# Reading the interface between a nanobody and RsbS

The starting design is a nanobody (VHH) that lays all three CDR loops against a mostly helical face of RsbS, the RsbT antagonist protein.

Target sequence: MDRIPILRMGAILLVTIQVEMHDQTALQLQDDLASRIVDTGASGVLIDISALTMVDSFIGRMLIGISGISRLLDAQTVVVGIQPAVAITLVELGLSLDGVRTALNVERGMQILQAADKGRPIGR

Starting nanobody: QLQLVESGGGLVQAGGSMRLSCAASRNIELLIMGWHRQAPGKQRELVAKIFLTITLYADSVKGRFTISRDNTKNTVYLQMNSLKVEDTAVYYCAADDPVTDIDYWGQGTQVTVSS

All structures and binding effects here are computed estimates that experiments would have to confirm. Numbering runs sequentially along each chain, not by an antibody scheme.

In CDR1, L30 rests on target R61, and I32 on target G68 and R71. In CDR2, F51 and L52 cover the patch around target G65 and I69, while K49, I54 and L56 surround target L72. In CDR3, D96 and D101 form salt bridges with target R71, P98 touches target G68, and V99 meets target I64 and hydrogen-bonds to the backbone of target G99.

Each variant is built on the best design so far, the working design, and replaces it only if predicted to be better.

## 1. F51V/L56K

In CDR2, F51 lies across target G65, G68 and I69, and L56 touches target L72. Bearing F51V/L56K, the nanobody is predicted to bind more strongly, and this becomes the working design.

V51 now contacts target G68, I69 and L72. K56 keeps the contact with target L72 and adds a salt bridge to target D74, while binder I54 loses touch with L72. A smaller side chain may fit the helix better, and lysine offers both a greasy stem and a complementary charge, but either mutation could account for the gain.

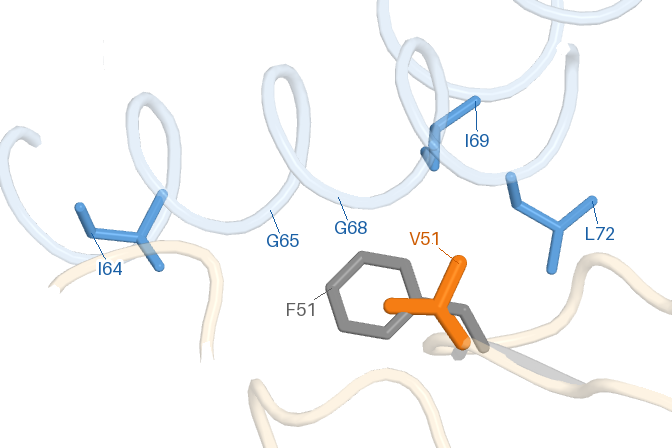
F51V beside target G65, G68, I69 and L72, with the old side chain gray, the new one orange and target residues blue. Throughout, dashed lines are the polar contacts of just the one model drawn; some don't hold up in repeat predictions, and the text doesn't count them.

## 2. V51Y/I54Q

Binder V51 sits against target G68, I69 and L72, and binder I54 against target A34 and I69. The V51Y/I54Q mutations sharply reduce predicted affinity.

No reliable bound arrangement emerges. Phenylalanine was accommodated at binder position 51, so size alone is an incomplete explanation. Bringing a hydroxyl and an amide onto a nonpolar patch may be the problem.

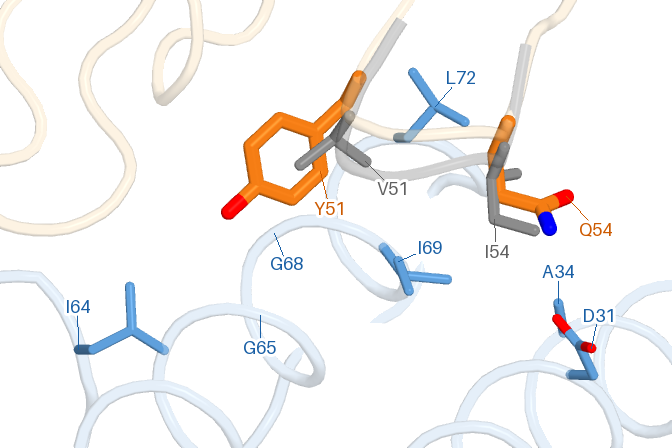
V51Y/I54Q near target A34, G68, I69 and L72.

## 3. E29W/D101Y

Two acids become aromatics: E29 in CDR1, which pairs with target R61, and D101 in CDR3, which pairs with target R71. Variant E29W/D101Y is modelled as a severely compromised binder.

Its position on the target is uncertain. Removing two charge pairs while adding two large rings is a plausible cause, though their shares cannot be separated.

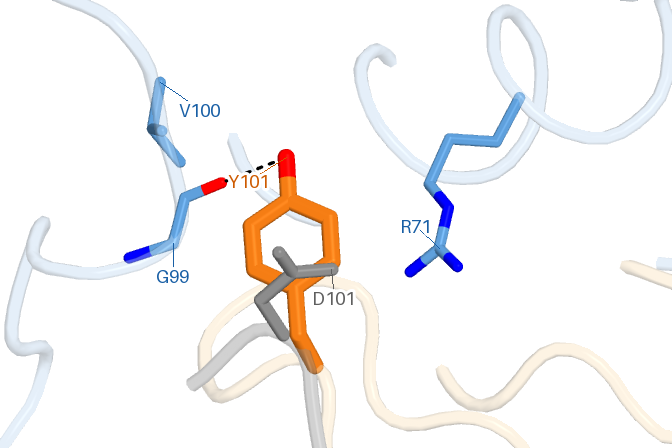
D101Y with target R71, G99 and V100.

## 4. I54T/P98I

I54 in CDR2 contacts target A34 and I69, and P98 in CDR3 rests on target G68. The I54T/P98I variant is predicted to associate more readily than the working design, and both mutations are carried forward.

T54 touches target I69 and L73. I98 reaches target I64 as well as G68 and makes a backbone hydrogen bond with target G99, which binder D101 now also touches. Proline has no backbone NH, so replacing it may help the loops pair while adding nonpolar surface. The threonine could contribute too.

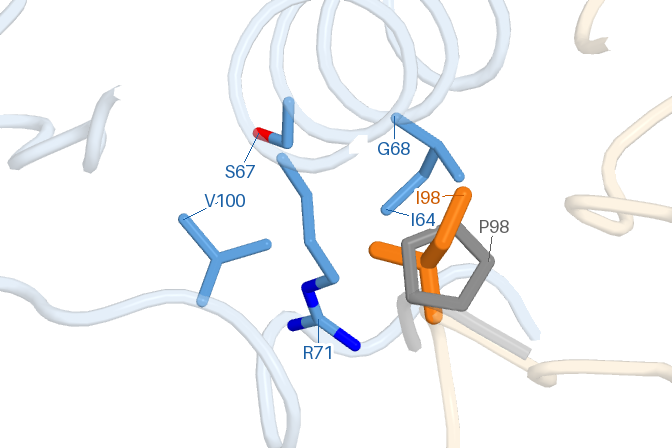
P98I among target I64, S67, G68 and R71.

## 5. T54V/D96W

Binder T54 lies on target I69 and L73, and binder D96 forms a salt bridge with target R71. The T54V/D96W form is expected to grip the target about as tightly, so the working design stays.

V54 adds a contact with target A34, W96 lies against target R71 and G99, and binder K49 gains bonds to target D74 and the L72 backbone. However, both salt bridges to target R71 disappear, as does the backbone bond from binder V99 to target G99. The gains and losses may roughly cancel.

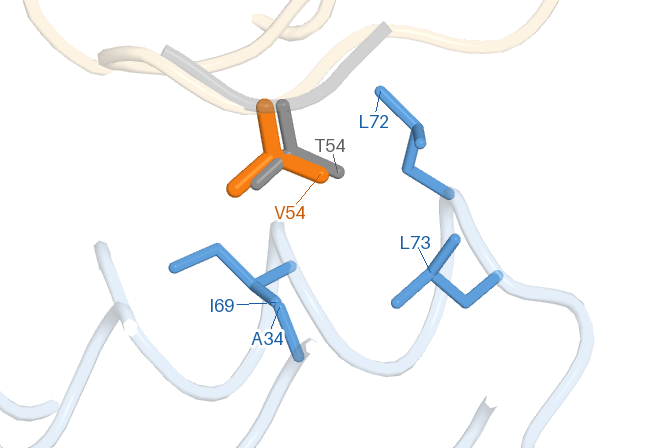
T54V with target A34, I69, L72 and L73.

## 6. L30W/K49W

L30 in CDR1 contacts target R61 and I64, while K49 in CDR2 leans on target L72. With L30W/K49W, the nanobody is predicted to bind far less strongly.

The modelling finds no convincing complex. Two rigid indole rings may be too much for sites that held slimmer, more adaptable chains.

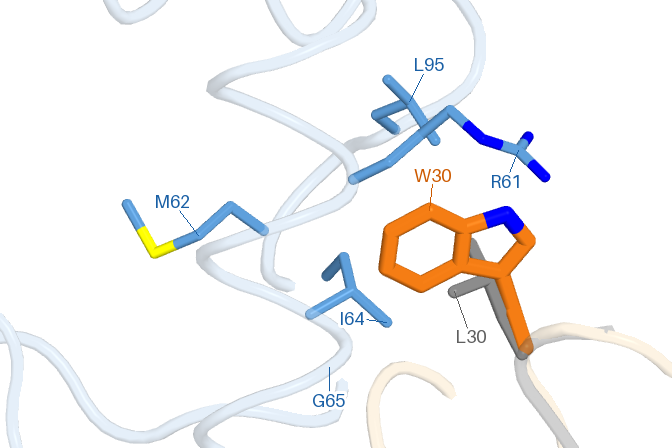
L30W laid onto the earlier design's pose, near target R61, I64 and L95.

## 7. T55I/K56A

In CDR2, T55 only grazes target L72, whereas K56 lies along it and pairs with target D74. The T55I/K56A mutations greatly reduce computed affinity.

There is no dependable structure to inspect. Alanine cannot make the salt bridge and offers little surface, which could explain the drop, but isoleucine might also disturb the loop.

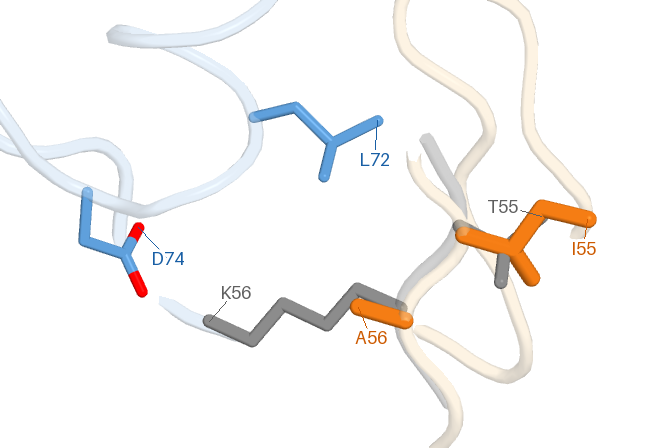
T55I/K56A overlaid on the earlier pose, with target L72 and D74.

## 8. I32L/V51K

Binder I32 touches target G68 and R71, and binder V51 covers the adjoining G68, I69 and L72 patch. Variant I32L/V51K is predicted to be a much poorer binder.

It cannot be placed with confidence. Burying a lysine charge against nonpolar helix surface seems the likelier cause, although leucine's different branching may matter.

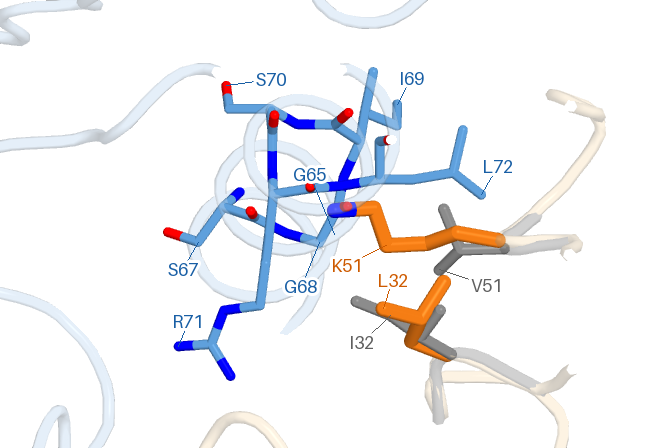
I32L/V51K superimposed on the earlier pose, beside target G68, I69, R71 and L72.

## 9. I32D

This mutation puts an acid in CDR1, where I32 meets target G68 and R71. The I32D variant is expected to associate far less readily than the working design.

No clear binding mode remains. A nearby arginine makes aspartate look attractive, but glycine leaves the helix backbone exposed, and this spot probably needs a nonpolar cover. A carboxylate there would pay heavily for shedding water.

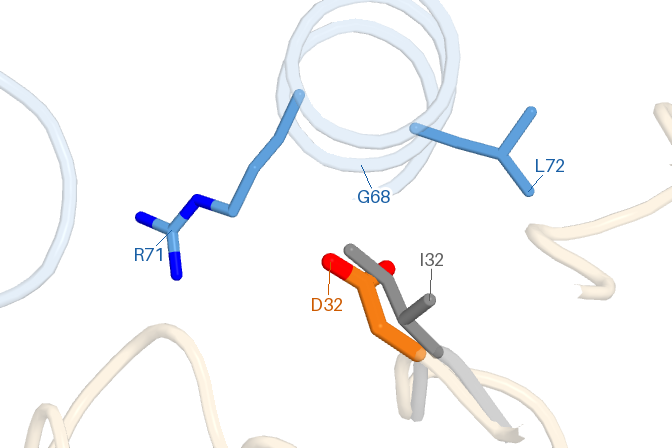
I32D placed on the earlier pose, next to target G68, R71 and L72.

## 10. L30Q

Binder L30, which rests on target R61 and I64, becomes a polar residue of similar size. The L30Q form is predicted to grip less tightly.

Q30 still touches target R61 but no longer I64. The salt bridge from binder E29 to target R61 also goes, along with the backbone bond from binder V99 to target G99. Leucine's hydrophobic contact may help hold its neighbours in place.

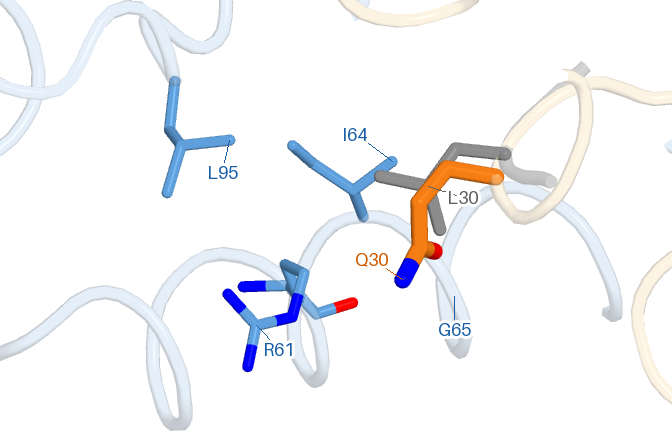
L30Q near target R61, I64 and G65.

## 11. I50F/D96G

I50 in CDR2 makes only glancing contact with target L72, and D96 in CDR3 pairs with target R71. Bearing I50F/D96G, the nanobody is computed to bind much less strongly.

The bound geometry is unresolved. Glycine removes the side chain facing target R71 and may loosen CDR3, while phenylalanine could upset the nanobody's own packing.

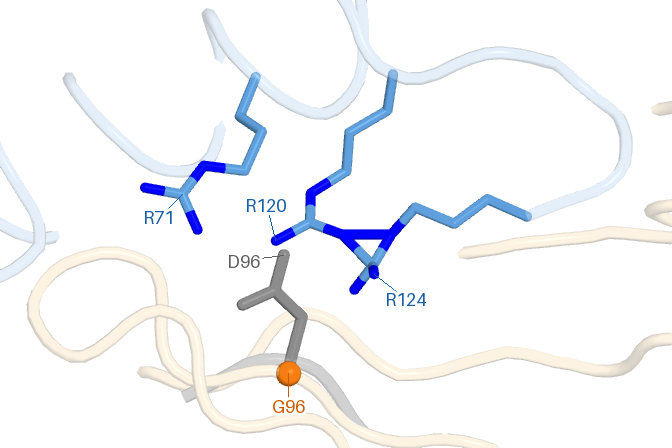
D96G laid onto the earlier pose, with target R71, R120 and R124.

## 12. I32N/K49Y

Binder I32 covers target G68 and R71, and binder K49 flanks target L72. The I32N/K49Y pair lowers predicted affinity steeply.

No trustworthy complex results. Asparagine resembles aspartate without the charge, so this fits a need for nonpolar contact at binder position 32, but the tyrosine could be just as responsible.

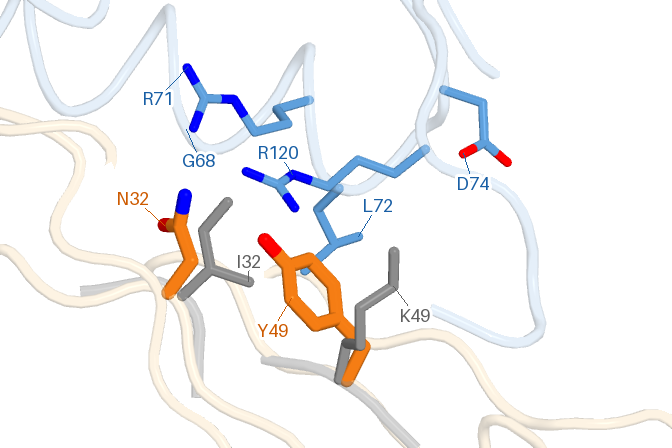
I32N/K49Y overlaid on the earlier pose, near target G68, R71, L72 and D74.

## 13. L30W/V51Q

Binder L30 contacts target R61 and I64, and binder V51 meets G68, I69 and L72 farther along the same helix. Variant L30W/V51Q is modelled as a greatly weakened binder.

Its placement is too uncertain to read contacts from. Crowding by tryptophan and burial of glutamine's amide are both reasonable suspects.

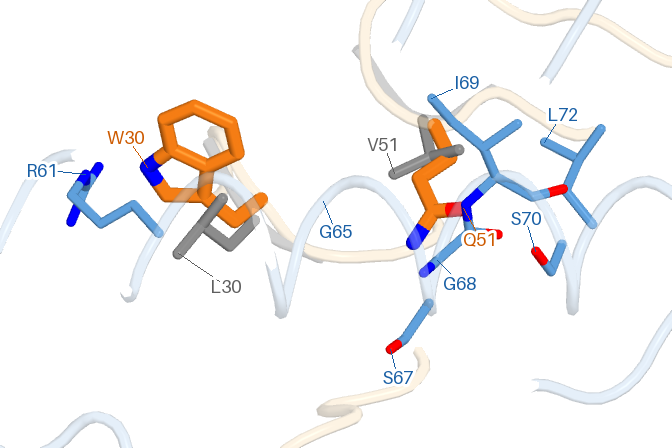
L30W/V51Q superimposed on the earlier pose, along target R61, G68, I69 and L72.

## 14. V51W/T54S

In CDR2, V51 touches target G68, I69 and L72, and T54 touches target I69 and L73. The V51W/T54S variant is predicted to associate much less readily than the working design.

The nanobody finds no well-defined seat. Tryptophan may push CDR2 off the helix, and serine gives up threonine's methyl group beside two hydrophobic residues.

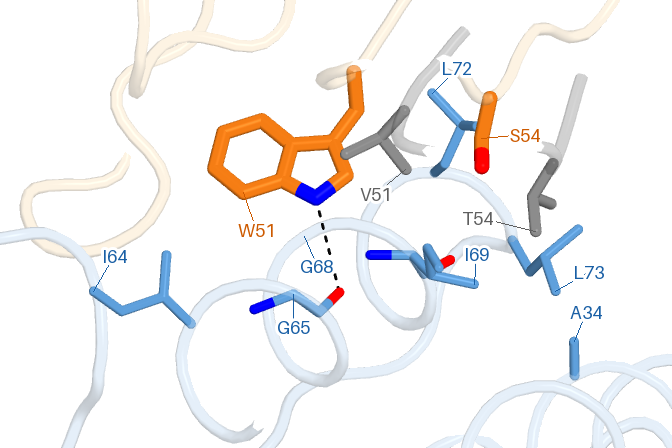
V51W/T54S with target G68, I69, L72 and L73.

## 15. K49F

Binder K49, lying against target L72, changes alone. The K49F form is expected to grip far less tightly.

No credible pose is found, and the original contact does not explain why, since phenylalanine usually suits a leucine. Lysine's flexibility or its charge near target D74 may matter. This suggests that the aromatics at this position also hurt variants 6 and 12.

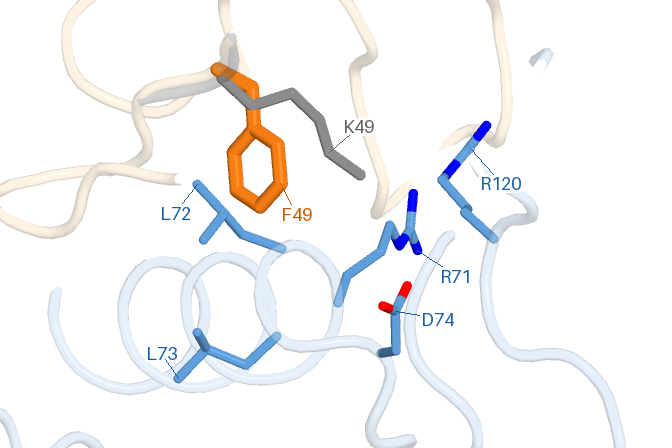
K49F placed on the earlier pose, beside target R71, L72 and D74.

## 16. V99H

V99 in CDR3 contacts target I64 and shares a backbone hydrogen bond with target G99. With V99H, the nanobody is predicted to bind much less strongly.

H99 keeps that bond, touches target L95 and S96, and hydrogen-bonds to both the side chain and backbone of S96. But it leaves target I64, and binder I98 loses its backbone bond to target G99. The new polar bonds, which compete with water, probably fail to repay those losses.

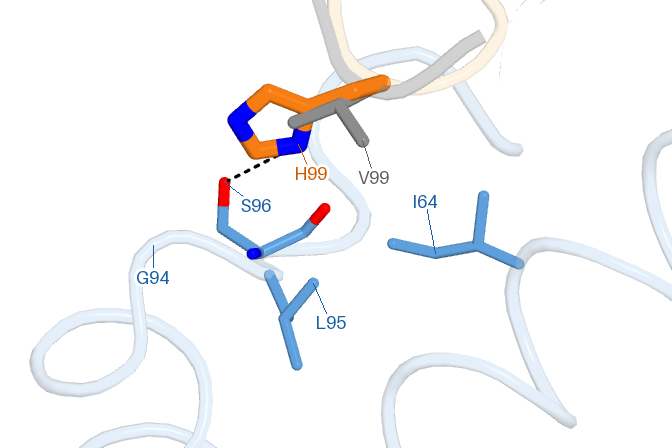
V99H near target I64, L95 and S96.

## 17. I32N/I98Q

Both binder isoleucines touch target G68. I32 also meets target R71, while I98 contacts target I64 and bonds to the G99 backbone. The I32N/I98Q mutations cut computed affinity drastically.

The complex is poorly defined. Two amides in place of two hydrocarbon chains likely strip the helix of much of its nonpolar cover.

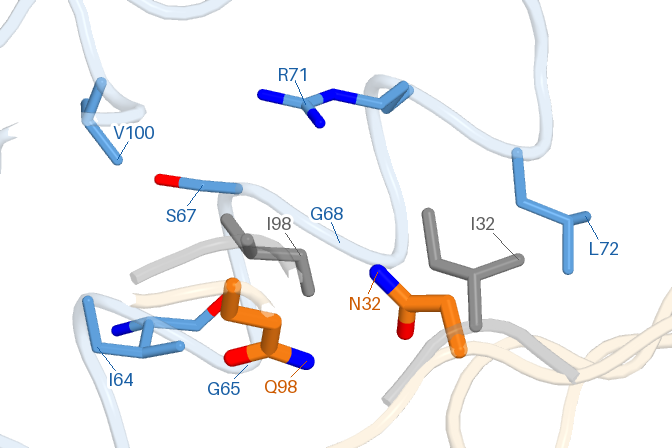
I32N/I98Q laid onto the earlier pose, with target I64, G68 and R71.

## 18. D96E

Binder D96, a salt-bridge partner of target R71, grows by one methylene. Variant D96E is predicted to be an improved binder and becomes the working design.

E96 keeps the salt bridge while CDR3 rearranges. Binder I98 trades contact with target G68 for G99, and the backbone of binder V99 bonds to target S96 and D98 instead of G99. Binder D101 gives up its bridge to target R71 and touches target D98. The extra reach may let the loop settle more comfortably while holding the arginine.

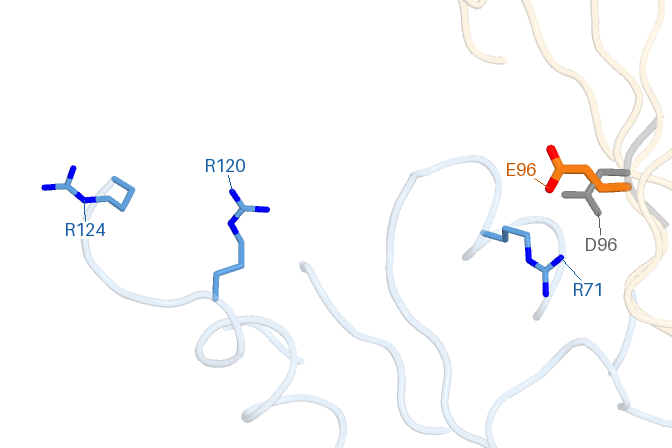
D96E with target R71, R120 and R124.

## What RsbS wants from a binder

The best design overall carries F51V/I54T/L56K/D96E/P98I. It is predicted to bind far better than the start, with a confidently modelled interface.

Final nanobody: QLQLVESGGGLVQAGGSMRLSCAASRNIELLIMGWHRQAPGKQRELVAKIVLTTTKYADSVKGRFTISRDNTKNTVYLQMNSLKVEDTAVYYCAAEDIVTDIDYWGQGTQVTVSS

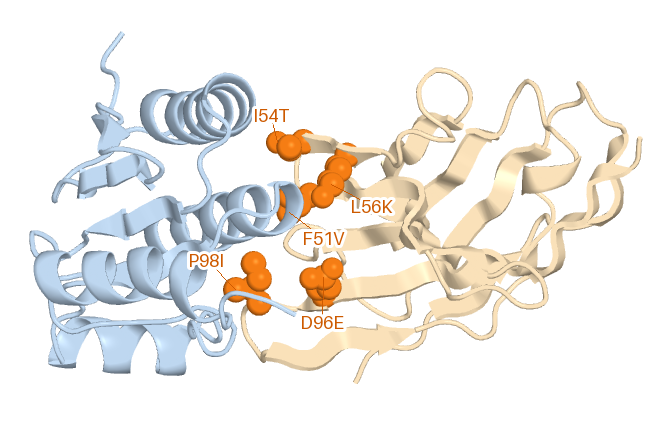
The final complex, with the target pale blue, the binder pale orange and the side chains changed from the start as orange spheres.

The predictions favor aliphatic side chains along the target helix from R61 to L73, supplied by binder L30, I32, V51, I98 and V99. Single mutations support this at positions 30, 32 and 99, whereas the evidence for 51 and 98 comes from pairs. Binder L52, never varied, and the compact T54 complete the patch.

Around it, they favor complementary charges: binder E29 for target R61, K56 for target D74, and E96 for target R71, where glutamate outdoes aspartate. They also favor keeping binder K49 beside target L72, and a CDR3 backbone able to hydrogen-bond with the target loop from S96 to G99.

They argue against polar or charged groups in the nonpolar centre, aromatics at binder position 49, and probably large rings at 30 and 51 or minimal side chains at 56 and 96. Extra hydrogen bonds are unlikely to help if they cost the packing on target I64.